Residue swaps in an antibody Fv designed against GMP synthase

The target is bacterial GMP synthase (glutamine-hydrolyzing).

Target sequence: MQDADYIYREELANAGLEKLPDQYFAALTNMRSVGVMGDERTYDYAIALRAVETIDFMTATASNIPFDVLQKVMSRIINEVKGVNRCFYDITSKPPGTVEFE

Starting Fv, numbered sequentially along each chain: VH: EVQLVESGGGLVQPGGSLRLSCAASGFSLSDHPMHWVRQAPGKGLEWVGWISVRSGRTDYADSVKGRFTISADTSKNTAYLQMNSLRAEDTAVYYCAREGLSLAYWGQGTLVTVSS VL: DIQMTQSPSSLSASVGDRVTITCRASQDILSLLAWYQQKPGKAPKLLIYSASSLQSGVPSRFSGSGSGTDFTLTISSLQPEDFATYYCQQDFPRPLTFGQGTKVEIK

Here is the predicted structure of the unmutated complex.
Amino acid sequence: MQDADYIYREELANAGLEKLPDQYFAALTNMRSVGVMGDERTYDYAIALRAVETIDFMTATASNIPFDVLQKVMSRIINEVKGVNRCFYDITSKPPGTVEFE
Amino acid sequence: EVQLVESGGGLVQPGGSLRLSCAASGFSLSDHPMHWVRQAPGKGLEWVGWISVRSGRTDYADSVKGRFTISADTSKNTAYLQMNSLRAEDTAVYYCAREGLSLAYWGQGTLVTVSS
Amino acid sequence: DIQMTQSPSSLSASVGDRVTITCRASQDILSLLAWYQQKPGKAPKLLIYSASSLQSGVPSRFSGSGSGTDFTLTISSLQPEDFATYYCQQDFPRPLTFGQGTKVEIK
């Protein structure tokens, strides 16, 4: 997980977006994602990317990160972080969701 | 403003060693990965390798793997390319480049000539 | 490794002409492609990132298009200062690879 977070942070910094969100992180989900390695199926994890801009302590919106930046983050995470084969970006506002996934 | 200045190029014999420096200013190497890219005289651009201080990772082109080492000294905000077992085909202008979106910032380059 | 093939290797054009340079990747690279301009004795300069996004400070006569394996750099109205060699570059995965370059000469 630290490697995925380092990748996310690097790519946002490269894009000049490191200060756009008030909070951002990569989190391992409970989802198992079926992959293929050689001739055998594998069960790898999905990672959720989150970036939010808080309005007040009760409300936040998802940051509008350019899709090409998210694609680069996804490509790096899948290729560089062992055991991950899928990424999501959480566009949910607070409310109804939370900033954290738990 | 972002600036990159390479140094350490020169003439070296085959089998020799040389260390190039890339002094960075206007940003911290701790925050942005650095690349080395070379260009043989009259030829195109060839990626040499990369370092991410944040992740602690390096990676290299197959043509230099095992001979070249990229490192950084964050206290001096400087990246290094250690070149060992140099060959004639390593003759090139060597650039350091910082990621932005793509390779947005380049130094002026330093010439390395490998010749008897 | 991903191979990048540019076409043409060189071209001559007049000031005011529309110039088109193409780049083909040996496999799908999404939109992770950059274009650079290089003048003799100088470092490359980033023109286009992410296939179609114009780098800050680059004139609007430069544009990029494409995705997947086929990409195009267009100069809508060639200017005297656009004499240079142009390189495409696949931006990820590593190793990063460049096309062989396209030299643009003004007639």

All structures and binding outcomes described here are predicted by computation rather than measured in the laboratory.

Candidate 1. Heavy-chain G100S adds a small polar side chain in CDR-H3, where the glycine only grazes target Asn14. The swap is predicted to weaken binding greatly. No reliable bound arrangement emerges; the loop may need glycine's small size or backbone freedom.

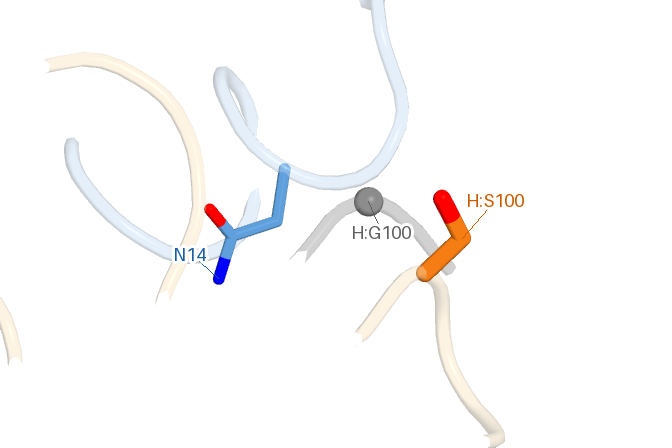
Heavy-chain G100S near target Asn14, with the old side chain in gray, the new one in orange and target residues in blue. These views use one predicted model apiece and draw its polar contacts as dashes; the discussion ignores those that don't recur across predictions.

Candidate 2. Heavy-chain S55D + light-chain L32I changes a CDR-H2 serine resting against target Tyr6 and a CDR-L1 leucine lying against target Lys72. Predicted affinity is much lower, and the Fv cannot be placed with confidence. Either the added negative charge or isoleucine's branching near the backbone could be responsible.

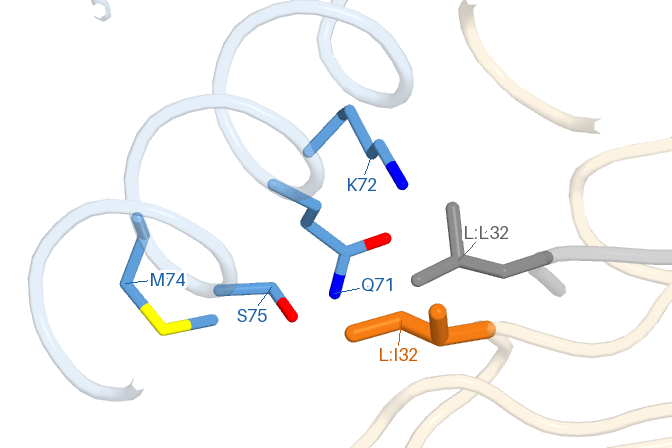
Light-chain L32I with target Gln71, Lys72, Met74 and Ser75.

Candidate 3. Heavy-chain H32S replaces a CDR-H1 histidine that contacts target Ala13 and hydrogen-bonds to target Asn14. This candidate is expected to be a far weaker binder. Its contacts are uncertain, but serine is plausibly too short to stand in for the ring against this helix.

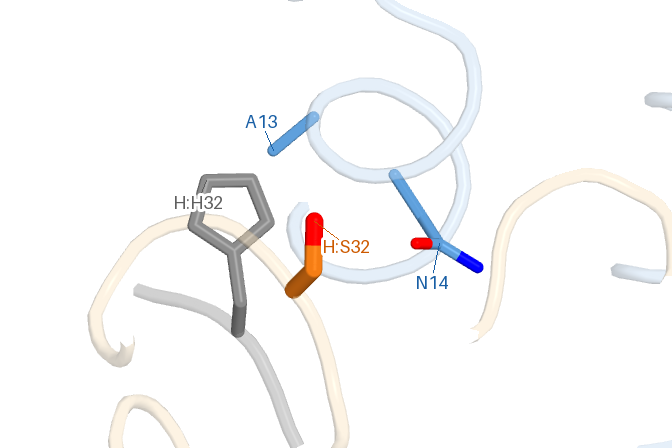
Heavy-chain H32S with target Ala13 and Asn14.

Candidate 4. Heavy-chain G100E puts a long acidic side chain in place of the glycine beside target Asn14. The modelled interface deteriorates sharply, leaving no dependable pose. Since small, neutral serine also fares badly, loss of glycine is a likelier cause than charge alone.

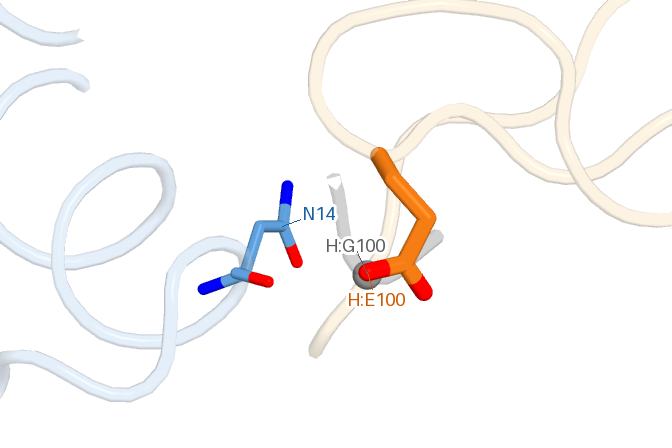
Heavy-chain G100E beside target Asn14.

Candidate 5. Heavy-chain R54F + light-chain L32I replaces the CDR-H2 arginine lying across target Tyr6, Arg9 and Glu10, along with the leucine at target Lys72. The pair is predicted to be very harmful, and the binding mode is unresolved. Light-chain L32I, shared with candidate 2, is a possible cause but is not tested alone.

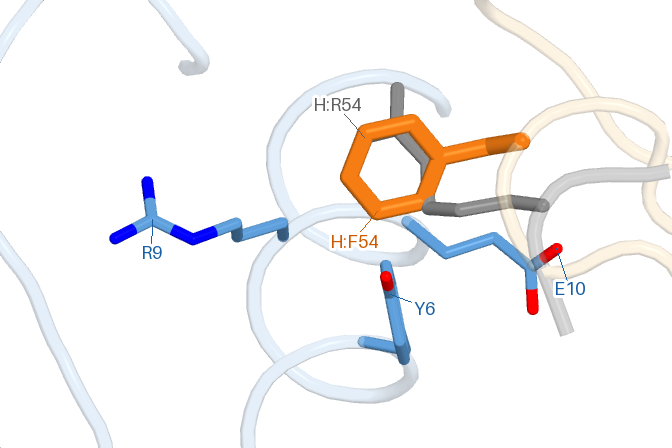
Heavy-chain R54F with target Tyr6, Arg9 and Glu10.

Candidate 6. Heavy-chain P33H exchanges a CDR-H1 proline that sits against target Glu10. The modelled interface improves, and the swap is carried forward. The histidine contacts target Glu10 and Asn14, hydrogen-bonds to target Glu11 and makes a backbone hydrogen bond with target Asn14. Its neighbours rearrange: heavy-chain Asp31 meets target Ala13, bonds backbone to backbone with target Asn14 and nears the like-charged target Glu18. Heavy-chain His32 releases target Ala13 and Asn14, and heavy-chain Arg54 leaves target Tyr6. Histidine probably suits this polar helix because it can donate hydrogen bonds, which proline cannot.

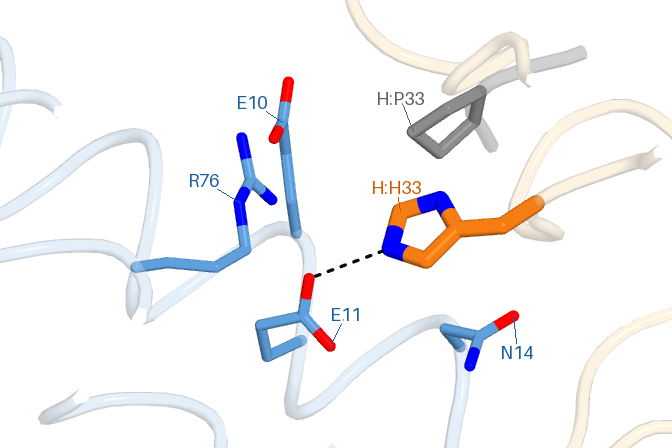
Heavy-chain P33H with target Glu10, Glu11, Asn14 and Arg76.

Candidate 7. Light-chain F92Y adds a hydroxyl to a CDR-L3 ring that contacts target Ser75 in the best design so far. Predicted affinity is essentially unchanged, so phenylalanine stays. The tyrosine lies against target Ser75, Arg76 and Asn79 and hydrogen-bonds to target Glu80. However, light-chain Asp91 loses its salt bridge with target Lys72, which may offset these gains.

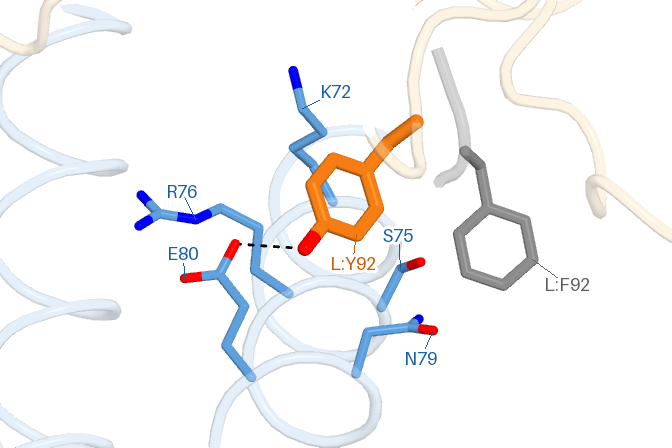
Light-chain F92Y with target Lys72, Ser75, Arg76, Asn79 and Glu80.

Candidate 8. Heavy-chain S52H enlarges a CDR-H2 serine that hydrogen-bonds to target Glu10. The swap is predicted to weaken binding severely. No convincing complex forms in the model, perhaps because a ring cannot fit where the small hydroxyl meets the glutamate.

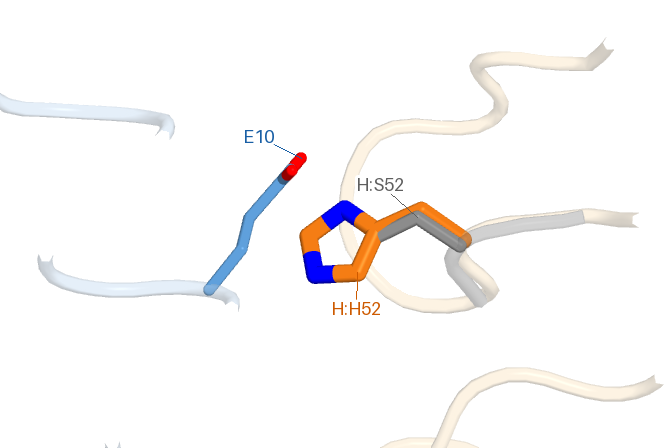
Heavy-chain S52H, laid onto the earlier design's pose, beside target Glu10.

Candidate 9. Heavy-chain R57K alters a CDR-H2 arginine that forms a salt bridge with target Glu80, close to the like-charged target Arg76. The swap is predicted to be harmless but brings no gain and is not kept. Lysine reproduces both relationships, suggesting that either positive side chain can serve.

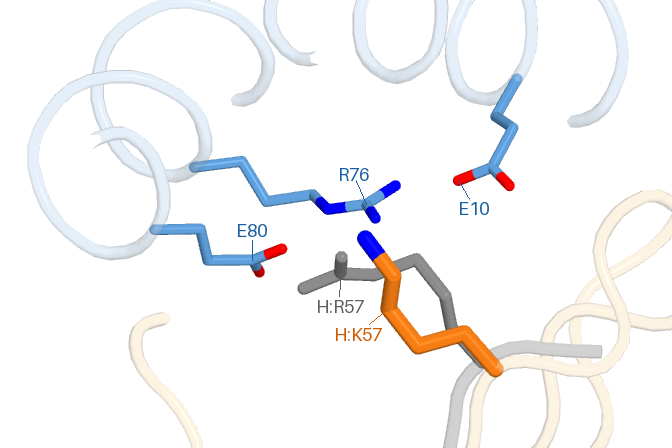
Heavy-chain R57K with target Glu10, Arg76 and Glu80.

Candidate 10. Heavy-chain R54N shortens the arginine that now rests on target Glu10 and Ala13 and pairs with Glu18 in a target loop. Predicted affinity is lower. Asparagine makes no lasting contact, and heavy-chain Asp31 loses target Ala13, although heavy-chain Arg57 gains a salt bridge with target Glu10. This acidic patch appears to favor a long, positive side chain.

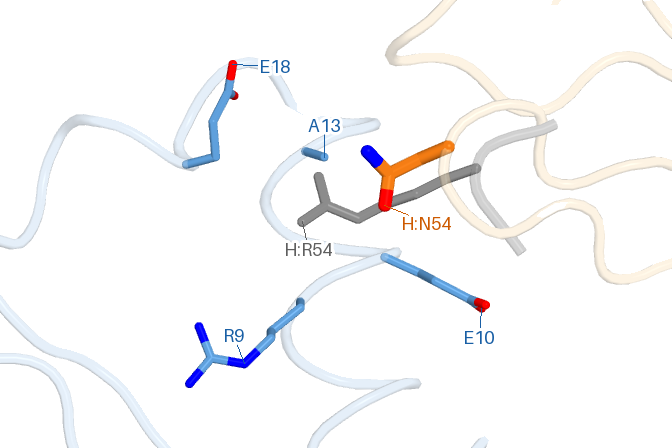
Heavy-chain R54N with target Arg9, Glu10, Ala13 and Glu18.

Candidate 11. Light-chain Y49I + D91L replaces a framework tyrosine in marginal contact with target Asp68 and the CDR-L3 aspartate salt-bridged to target Lys72. The result is expected to be a much weaker binder, with no well-defined placement. Leucine cannot pair with the lysine's charge, a plausible cause, though the framework swap may also contribute.

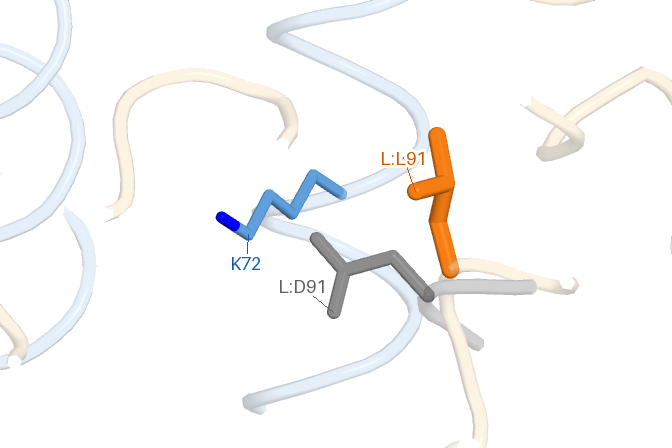
Light-chain D91L beside target Lys72.

Candidate 12. Light-chain R94K changes a CDR-L3 arginine that sits near target Arg76 and forms a salt bridge with target Glu80. Predicted affinity stays about level, and arginine is retained. Lysine remains near target Arg76 but loses the bridge, while light-chain Leu30 parts from target Gln71. The contacts do not explain why these losses are tolerated.

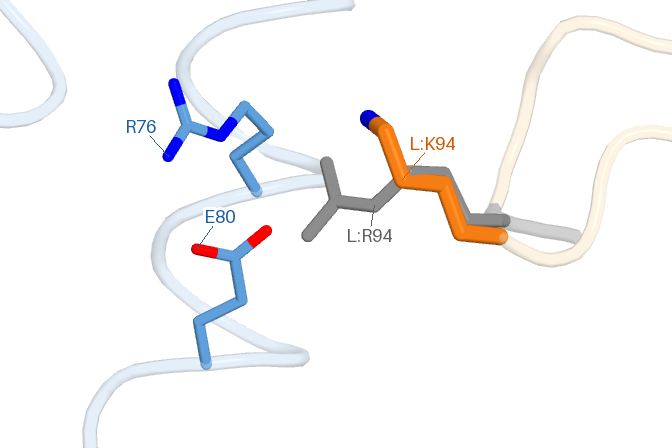
Light-chain R94K with target Arg76 and Glu80.

Candidate 13. Light-chain L30V trims the CDR-L1 leucine that touches target Gln71. The swap is predicted to strengthen binding and joins heavy-chain P33H in the best design so far. Valine touches the same residue, so the contacts offer no clear reason; a shorter, less flexible side chain may settle there more easily.

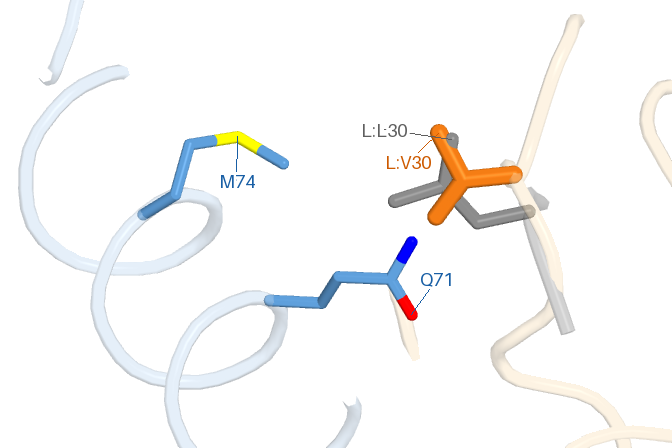
Light-chain L30V with target Gln71 and Met74.

Candidate 14. Light-chain R94Q puts a neutral amide in place of the arginine paired with target Glu80. The swap is predicted to be harmful. Glutamine finds no stable partner, and light-chain Phe92 loses a backbone hydrogen bond to target Ser75. Given that lysine is tolerated, positive charge may matter here even without a direct salt bridge.

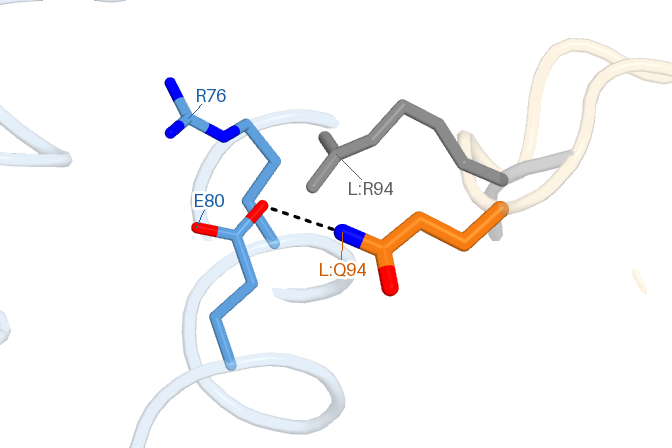
Light-chain R94Q with target Arg76 and Glu80.

Candidate 15. Heavy-chain R57H + light-chain L32N replaces the other arginine paired with target Glu80 and the leucine now against target Gln71 and Lys72. The modelled interface deteriorates greatly, and new contacts cannot be assigned. Histidine is mostly uncharged and asparagine offers little nonpolar surface, so either swap could account for the loss.

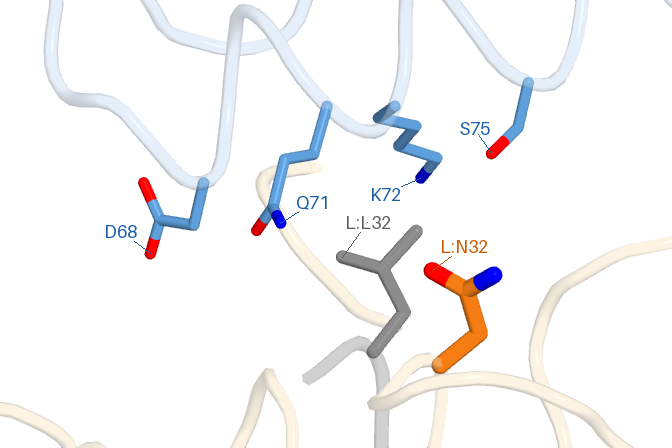
Light-chain L32N with target Asp68, Gln71, Lys72 and Ser75.

Candidate 16. Light-chain S53K + P93Y changes a CDR-L2 serine with no persistent target contact and a CDR-L3 proline that only brushes target Ser75 and Asn79. Predicted affinity is higher, and both swaps are kept. The lysine forms a salt bridge with target Asp68, while the tyrosine covers target Arg76, Asn79 and Glu80, hydrogen-bonding to the last. Heavy-chain Glu99 also gains a hydrogen bond to target Asn14, and light-chain Leu32 reaches target Asp68. Charge pairing and broader packing may both help, but their contributions cannot be separated.

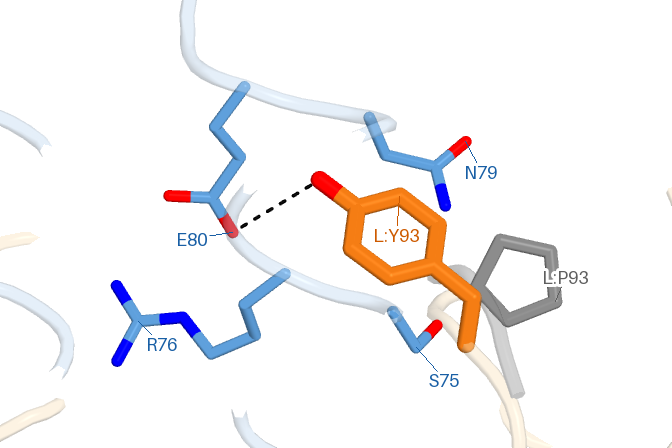
Light-chain P93Y with target Ser75, Arg76, Asn79 and Glu80.

Candidate 17. Light-chain S50R replaces a CDR-L2 serine that sits against target Asp68 and hydrogen-bonds to it. Predicted affinity is far lower, and the serine stays. The model yields no trustworthy pose. Although its charge complements the aspartate, arginine is probably too large for such a close contact.

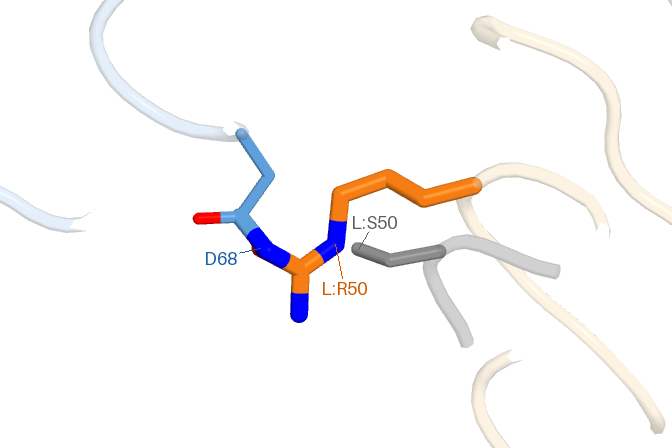
Light-chain S50R beside target Asp68.

The best design overall is candidate 16, carrying heavy-chain P33H and light-chain L30V + S53K + P93Y. It is expected to be a much stronger binder than the starting Fv, and its interface is modelled with moderate confidence.

Final sequence: VH: EVQLVESGGGLVQPGGSLRLSCAASGFSLSDHHMHWVRQAPGKGLEWVGWISVRSGRTDYADSVKGRFTISADTSKNTAYLQMNSLRAEDTAVYYCAREGLSLAYWGQGTLVTVSS VL: DIQMTQSPSSLSASVGDRVTITCRASQDIVSLLAWYQQKPGKAPKLLIYSASKLQSGVPSRFSGSGSGTDFTLTISSLQPEDFATYYCQQDFYRPLTFGQGTKVEIK

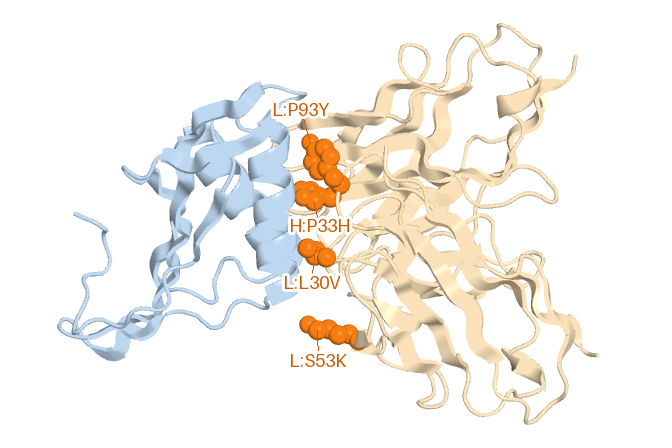
The whole final complex, with the target in pale blue, the binder in pale orange and side chains that differ from the start as orange spheres.

Along the target's Tyr6 to Glu18 stretch, the predictions favor hydrogen-bonding side chains and a well-placed positive charge. Heavy-chain His33 engages target Glu10, Glu11 and Asn14, the small heavy-chain Ser52 and Ser55 bond to target Glu10, and the long heavy-chain Arg54 reaches target Glu18. Heavy-chain Gly100, whose backbone bonds to target Asn14, is best left without a side chain.

Along the target's helical Asp68 to Glu80 stretch, they favor packing by light-chain Val30, Leu32 and Tyr93, with phenylalanine or tyrosine at light-chain position 92. Complementary charges surround this packing. Light-chain Lys53 meets target Asp68, heavy-chain Glu99 meets target Lys72, and arginine or lysine suits heavy-chain position 57 and light-chain position 94, near target Glu80. Light-chain Lys53 and Tyr93 are supported only as a pair.

The predictions argue against bulky replacements for heavy-chain Ser52 or light-chain Ser50, neutral amides in place of heavy-chain Arg54 or light-chain Arg94 and, at least in the starting design, serine in place of heavy-chain His32. Swapping light-chain Leu32 or Asp91 also looks risky, although that evidence comes only from combined swaps.